Interviewer: What is the target, and where does the binder sit?

Designer: It is a protein-disulfide reductase from Planoprotostelium fungivorum, possibly just one domain of it. The site is mostly helical, with some adjoining loops. All structures and binding outcomes here come from computer prediction, not measurement.

Interviewer: The target sequence is MSETIKVPTLIEISTDDLQGKIIAVYFSAHWCGPCRQFTPLLIATYQKLKEEGKPFEVVFISNDKDQAGFKSYFSKMPWKAVDFADEERRDAIGDKLHLKGLPTLIVLNSEGKVLSKNGQPDVTKLKEKAFDVWSTTEPKEKGDCIVS

The starting design, a 72-residue minibinder, is MTLREYLEKGLFPVKSKEEAKRVLKKAGIELNENFEEDEDDFGYDLGKDDDYNYYLYTDPDYGYFMVRNKRQ

Predicted complex (target, then binder):
Amino acid sequence: MSETIKVPTLIEISTDDLQGKIIAVYFSAHWCGPCRQFTPLLIATYQKLKEEGKPFEVVFISNDKDQAGFKSYFSKMPWKAVDFADEERRDAIGDKLHLKGLPTLIVLNSEGKVLSKNGQPDVTKLKEKAFDVWSTTEPKEKGDCIVS
Amino acid sequence: MTLREYLEKGLFPVKSKEEAKRVLKKAGIELNENFEEDEDDFGYDLGKDDDYNYYLYTDPDYGYFMVRNKRQ
Repeated sequence: MSETIKVPTLIEISTDDLQGKIIAVYFSAHWCGPCRQFTPLLIATYQKLKEEGKPFEVVFISNDKDQAGFKSYFSKMPWKAVDFADEERRDAIGDKLHLKGLPTLIVLNSEGKVLSKNGQPDVTKLKEKAFDVWSTTEPKEKGDCIVS
Repeated sequence: MTLREYLEKGLFPVKSKEEAKRVLKKAGIELNENFEEDEDDFGYDLGKDDDYNYYLYTDPDYGYFMVRNKRQ
């Protein structure tokens, strides 16, 4: 099965920017009310983890309807994004991760293995303490149980 | 610790939009005259200096806080 996300190769972001980090893939859109409510919480969490020196990165995958909506929304975010023009990449990542709705936060280790498919509830409940839970979660990388 | 030193490390909590404006003005940051007309409820573009844009967010758990993002 080809469900494993190779995050460094599927996202036009330097692998140096992601190396050694826990990576939260954030599916969101400006038109989405619950997303606009969640995004400030994620921003605060991200900045708190930065203050703590934790190796954490967020990669925004936009479901906005056009470039203008994407630019307006992304301009207020402090993290990385998949190029909005690359619709095929945005769709492929969503399909591989079985995206069902917005907002969705999927948390990966630096090798692209899933640590949590419930990152939005994790952050809502634990805020920056979610990082400690994610960083101690055993990823599905042993050959018999890879999420791919 | 200065405002810019705080923001380099992370976020800067404030009690209100009015406090955010006073803090930025005191730091010599050019305020955005029309930010109060911004209808985007999750983040307000408060102002800028040579390298950064300054945003105000609100969240039920964190309250009001400011961050800065480096301009492209």

How do they meet?

Designer: The binder's strands and loops cover the target's Pro40, Leu41, Ile43 and Ala44, and reach polar residues including Glu51, Lys76 and Lys127. Each variant is compared with the baseline, the best design so far, and substitutions are always in the binder.

Interviewer: What happens with proline in place of Asp40, tryptophan in place of Phe42 and isoleucine in place of Phe65?

Designer: Predicted affinity decreases sharply, and no reliable binding arrangement emerges. In the baseline, loop residue Asp40 hydrogen-bonds to target His30 and forms a salt bridge with Lys76, which proline cannot do. Phe42 lies against target Arg36, Thr39, Pro40, Tyr73 and Lys76, and Phe65 covers Ala44. No single substitution can be blamed.

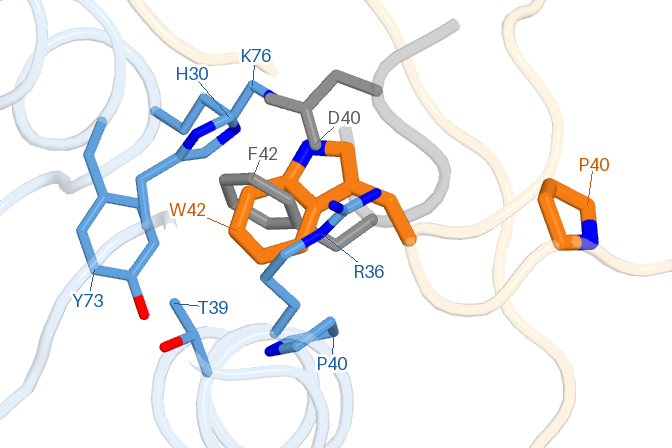
Tryptophan 42 and proline 40 near target His30, Tyr73 and Lys76, with old side chains gray, new ones orange and target residues blue. In every panel, a dashed line is a polar contact in that particular model; the description keeps to bonds found in a majority of the models.

Interviewer: And lysine in place of Leu11, tyrosine in place of Phe42 and valine in place of Phe65?

Designer: That is computed to be strongly unfavorable, with the binder's position uncertain. Leu11, in a loop, rests on target Ala44, Gln47 and Lys48, so lysine might bring like charges together. Valine may also cover Ala44 less well than a ring.

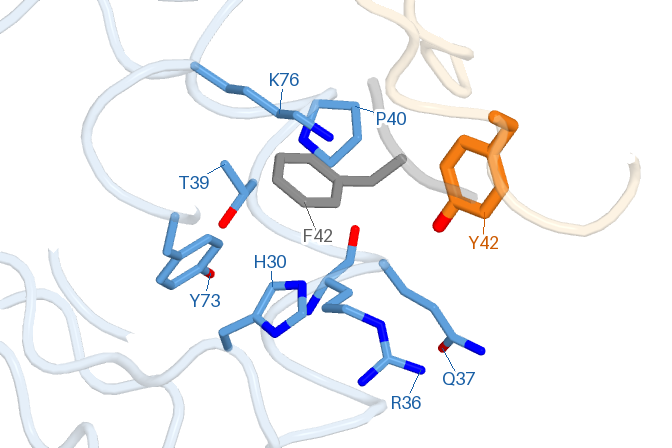
Tyrosine 42, overlaid on the baseline pose, near target Arg36, Pro40 and Tyr73.

Interviewer: What about arginine in place of Glu8, phenylalanine in place of Lys9 and lysine in place of Leu11?

Designer: Predicted affinity decreases greatly, leaving no dependable pose. In the first helix, Glu8 grazes target Lys50, and Lys9 bonds backbone to backbone with target Glu51. New positive charges near the target's Lys48 and Lys50 could be repelled.

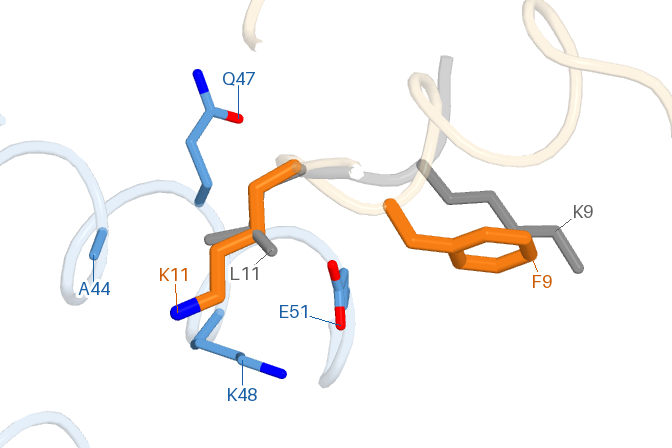
Lysine 11 and phenylalanine 9, overlaid on the baseline pose, near target Lys48 and Glu51.

Interviewer: Take aspartate in place of Phe42, valine in place of Phe65 and arginine in place of Asn69.

Designer: The combination is computed to be highly unfavorable, and the complex is poorly defined. Two aromatic contacts give way to smaller side chains, one charged, which plausibly weakens packing. Asn69, which touches target Pro78 from the third strand, changes too.

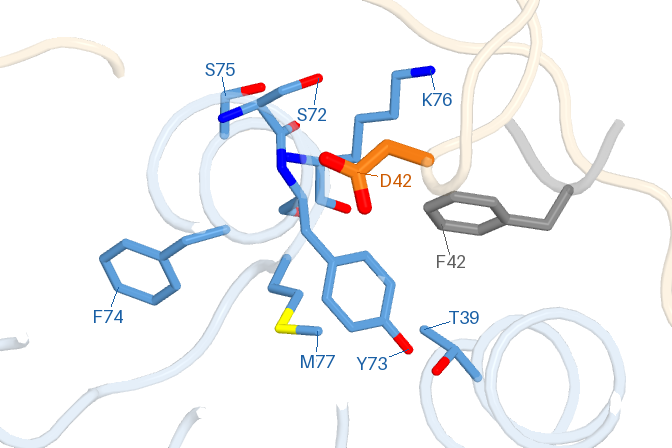
Aspartate 42, overlaid on the baseline pose, near target Thr39, Tyr73 and Lys76.

Interviewer: How does glutamate in place of Asp59 fare?

Designer: Predicted affinity increases. From the second strand, aspartate touches only target Leu41, while glutamate reaches Pro40 as well. Binder Tyr55 also gains packing against target Ser75. The charge is unchanged, so the extra methylene probably helps by covering more nonpolar surface. This becomes the baseline.

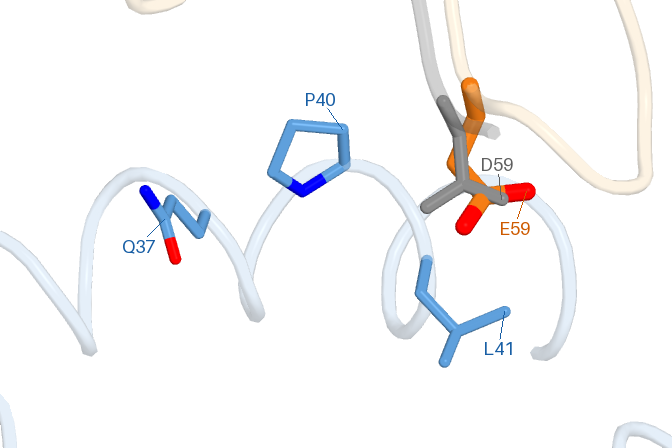
Glutamate 59 beside target Pro40 and Leu41.

Interviewer: What follows from asparagine in place of Glu8, lysine in place of Leu11 and asparagine in place of Phe42?

Designer: A large decrease in predicted affinity, with no trustworthy placement. Baseline Glu8 now makes a backbone hydrogen bond to target Lys50, which asparagine could in principle keep. Turning two hydrophobic contacts polar seems the likelier cost.

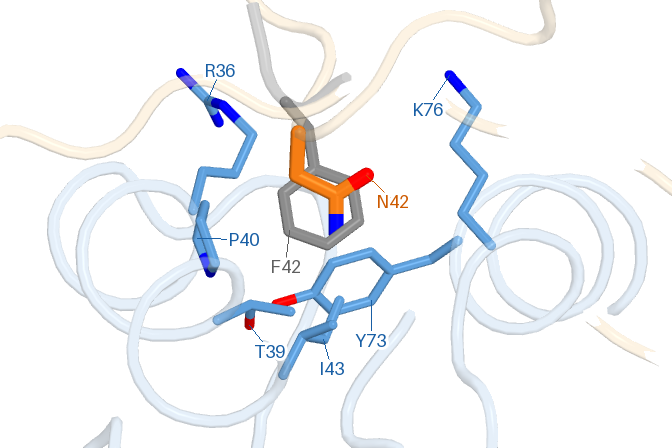
Asparagine 42 near target Thr39, Pro40 and Tyr73.

Interviewer: And tyrosine in place of both Glu8 and Phe42, with glutamate in place of Asp61?

Designer: This is computed to be very unfavorable, and the binder finds no clear position. Asp61, in a loop, forms a salt bridge with target Lys127. Its replacement keeps the charge and tyrosine 42 keeps the ring, so the contacts offer no obvious explanation.

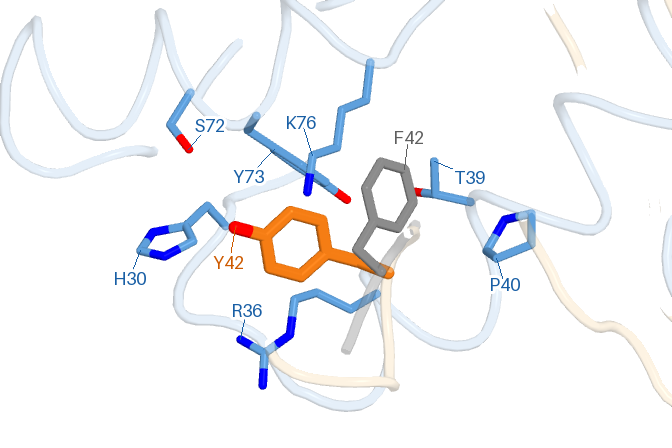
Tyrosine 42 near target Arg36, Tyr73 and Lys76.

Interviewer: Suppose we have lysine in place of Leu11, leucine in place of Phe42 and glutamate in place of Asp61.

Designer: Predicted affinity decreases steeply, without a credible pose. Leucine is hydrophobic but lacks the broad face that Phe42 spreads across the target. Lysine 11 recurs in unfavorable variants, though never alone, so it is only a suspect.

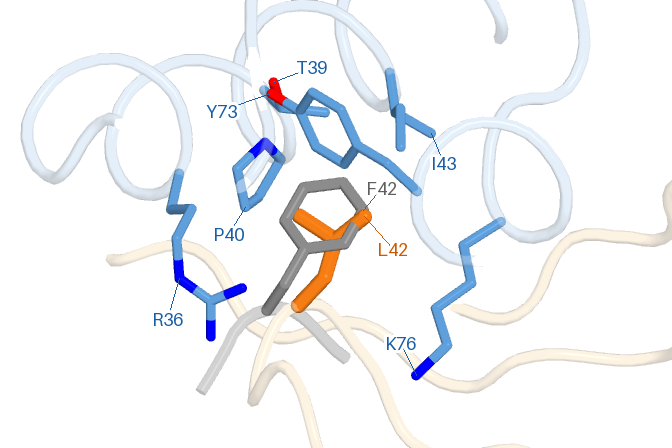
Leucine 42 near target Pro40, Ile43 and Tyr73.

Interviewer: What does lysine in place of Tyr62 do?

Designer: It is computed to be severely unfavorable by itself, leaving the pose unresolved. Tyr62, on the third strand, lies against target Leu41, Ala44, Lys48 and Lys127 and hydrogen-bonds to Glu128. Lysine might pair with Glu128, but it gives up the ring and puts positive charge near two target lysines.

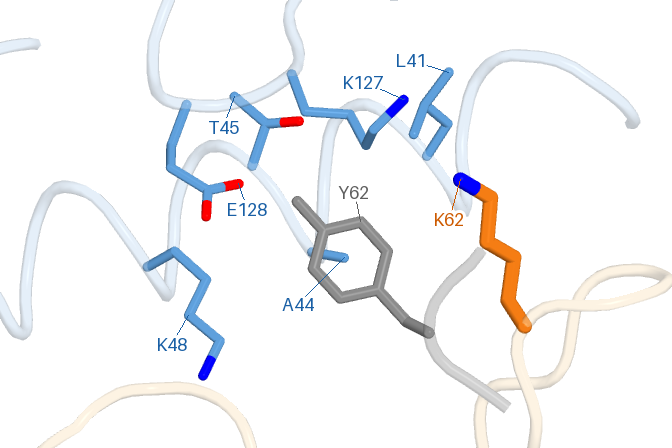
Lysine 62, overlaid on the baseline pose, near target Lys48, Lys127 and Glu128.

Interviewer: How about tyrosine in place of Glu8, glutamate in place of Asp40 and phenylalanine in place of Asn69?

Designer: Predicted affinity decreases markedly. Phenylalanine lies along target Ser75, Lys76, Met77 and Pro78, but forfeits the hydrogen bonds that baseline Asn69 makes to the Ser75 and Lys76 backbone. Positions 8 and 40 lose their stable contacts, and binder Tyr57 leaves target Pro40. The added packing apparently cannot compensate.

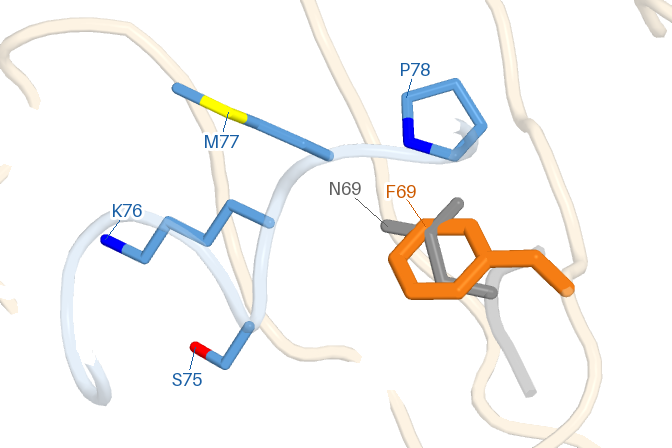
Phenylalanine 69 beside target Ser75, Lys76, Met77 and Pro78.

Interviewer: And methionine in place of Asn69, alone?

Designer: That is computed to be unfavorable. Methionine touches target Lys76, Met77 and Pro78 but cannot replace the amide's hydrogen bonds. Binder Glu8, Leu11 and Tyr55 lose theirs too. Exposed target backbone here seems to prefer a polar partner.

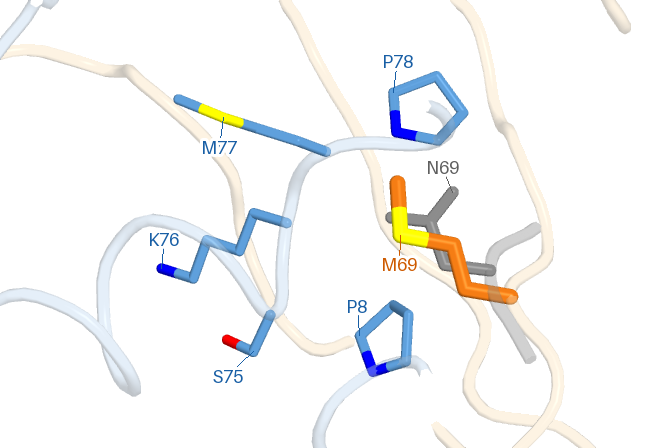
Methionine 69 beside target Lys76, Met77 and Pro78.

Interviewer: What comes of arginine in place of Lys9, tryptophan in place of Phe42 and valine in place of Gly43?

Designer: Together they are computed to be favorable, and all carry forward. Arginine keeps the backbone bond to target Glu51. Tryptophan holds target Arg36, Thr39, Pro40 and Tyr73, while valine, on the first strand, packs against Lys76 where glycine made a backbone hydrogen bond.

There are losses: position 42 leaves target Lys76, binder Asp41 loses a salt bridge to Arg36, Tyr57 leaves Pro40, and Asn69 loses its bond to Lys76. Greater nonpolar bulk may outweigh these, but no substitution earns sole credit. Tryptophan 42 also appeared in an unfavorable variant, so context matters.

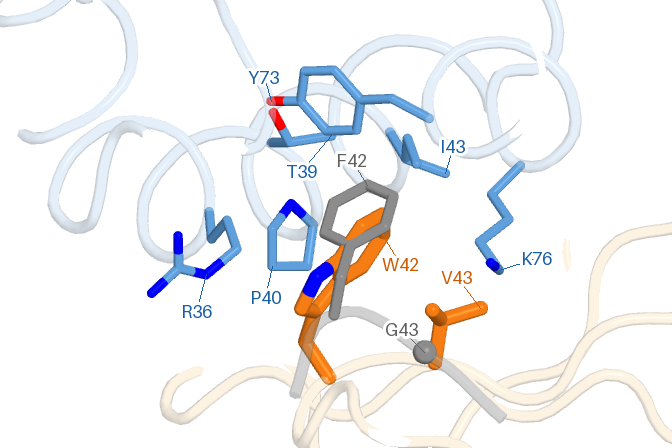
Tryptophan 42 and valine 43 near target Pro40, Tyr73 and Lys76.

Interviewer: Consider glutamate in place of Arg9, valine in place of Leu11 and serine in place of Tyr55.

Designer: Predicted affinity decreases drastically, and no convincing complex forms. Serine lacks the ring that lies on target Ser75 and Lys76 from the second strand. Valine shortens the reach toward target Ala44 and Gln47, and glutamate may clash in charge with Glu51.

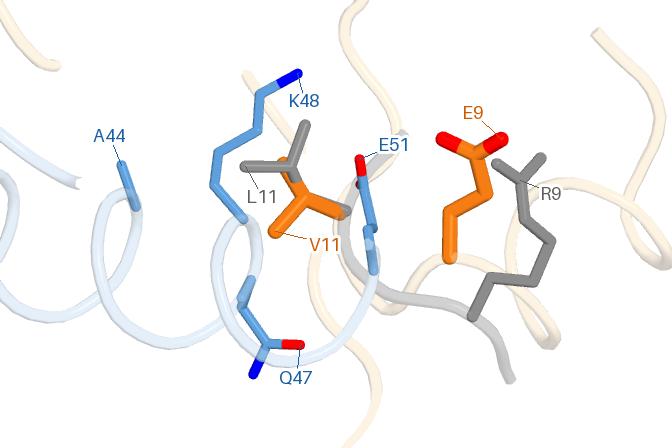
Valine 11 and glutamate 9, overlaid on the baseline pose, near target Gln47 and Glu51.

Interviewer: And glutamate in place of Arg9, phenylalanine in place of Leu11 and proline in place of Asp40?

Designer: The set is computed to be strongly unfavorable. Phenylalanine adds contact with target Lys48, but positions 9 and 11 both lose their hydrogen bonds to Glu51, and binder Glu8 loses its bond to Lys50. Proline gives up target His30 and Lys76. Polar anchoring appears to weaken at both ends.

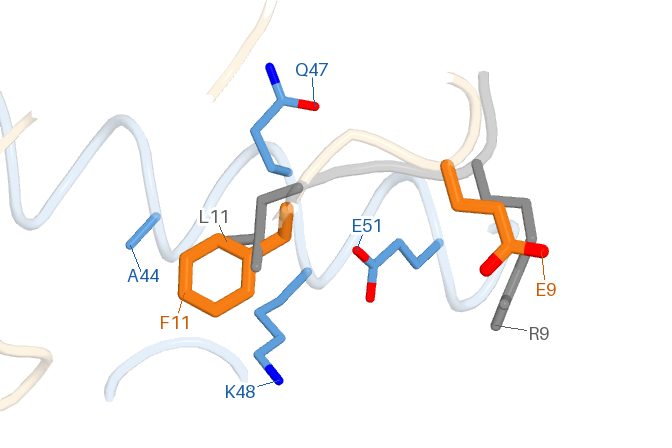
Phenylalanine 11 and glutamate 9 near target Ala44, Lys48 and Glu51.

Interviewer: What about threonine in place of Gly10?

Designer: Predicted affinity decreases by a wide margin. This loop glycine only brushes target Gln47 and Glu51. Threonine presses against Glu51, and binder Leu11 loses its backbone bond to that residue. Glycine probably provides the space or backbone shape the bond requires.

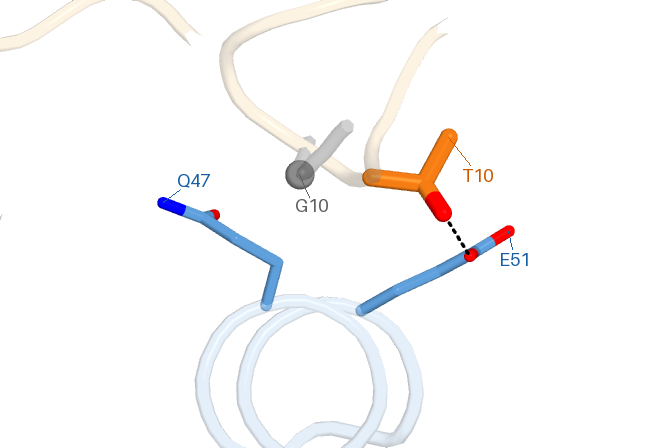
Threonine 10 beside target Gln47 and Glu51.

Interviewer: How do aspartate in place of Glu36, isoleucine in place of Leu46 and phenylalanine in place of Tyr55 fare?

Designer: Predicted affinity increases, giving a new baseline. Phenylalanine stays against target Ser75 and Lys76 without tyrosine's hydrogen bond to the Ser75 backbone, and binder Trp42 gains contact with Lys76. Positions 36 and 46, in a loop and the first strand, make no lasting target contact but could act through the fold. The hydroxyl looks dispensable here, though the source of the gain is unclear.

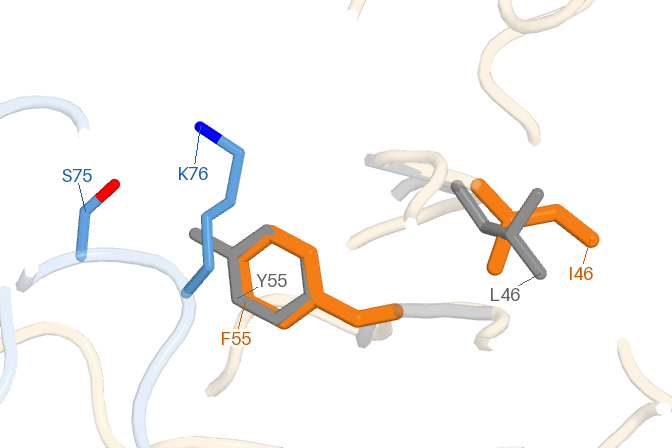
Phenylalanine 55 and isoleucine 46, shown with target Ser75 and Lys76.

Interviewer: What happens with asparagine in place of Tyr62 and leucine in place of both Phe65 and Val67?

Designer: They are computed to be highly unfavorable, with no settled pose. All sit on the third strand, where Phe65 covers target Ile43 and Ala44 and Val67 touches Gln47. Losing the Tyr62 ring may be enough, given the result with lysine there.

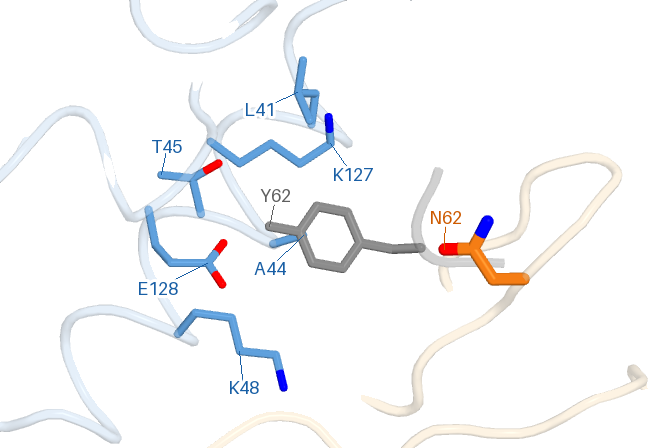
Asparagine 62, overlaid on the baseline pose, near target Leu41, Lys127 and Glu128.

Interviewer: And glutamine in place of Val67?

Designer: Predicted affinity is essentially unchanged, so the baseline stays. Glutamine keeps the packing against target Gln47 and adds a hydrogen bond, but binder Asp40 loses target His30 and Asn69 loses Pro78. These changes may cancel.

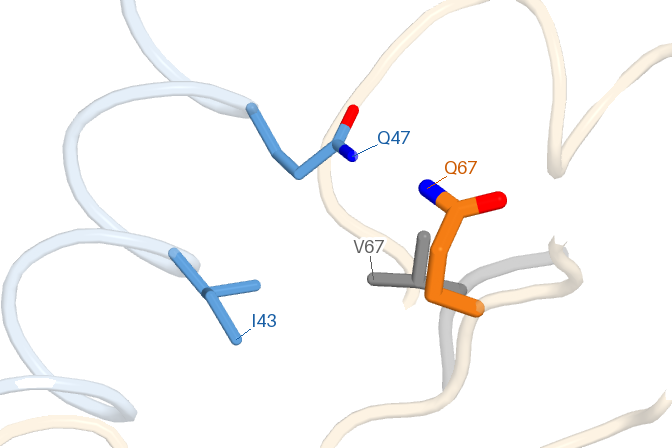
Glutamine 67 near target Ile43 and Gln47.

Interviewer: Which design is best overall?

Designer: The one carrying Arg9, Asp36, Trp42, Val43, Ile46, Phe55 and Glu59. Its modelled interface is confident, and predicted affinity increases greatly over the start.

Its sequence is MTLREYLERGLFPVKSKEEAKRVLKKAGIELNENFDEDEDDWVYDIGKDDDYNYFLYTEPDYGYFMVRNKRQ

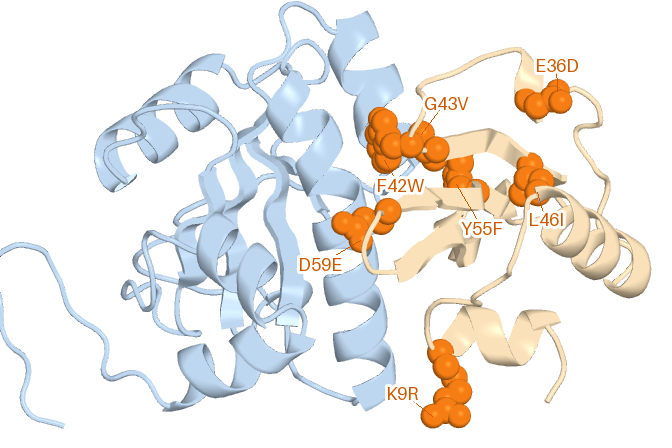
The whole final complex, with the target pale blue, the binder pale orange and side chains that differ from the start as orange spheres.

Interviewer: So what does this target want from a binder?

Designer: The predictions favor aromatic coverage framed by polar contacts. The clearest evidence, from single substitutions, supports Tyr62 between target Leu41 and Glu128, glutamate at 59 reaching target Pro40, Gly10 beside target Glu51, and an amide at 69 near target Pro78.

Combined substitutions suggest, less firmly, keeping rings at binder positions 42, 55 and 65, valine at 43, leucine at 11, and aspartates at 40 and 61 facing target His30 and Lys127. Position 67 tolerates valine or glutamine.

They argue against swapping those rings for small or charged side chains, adding positive charge near target Lys48, and gaining bulk at the expense of the binder's backbone bonds to target Glu51.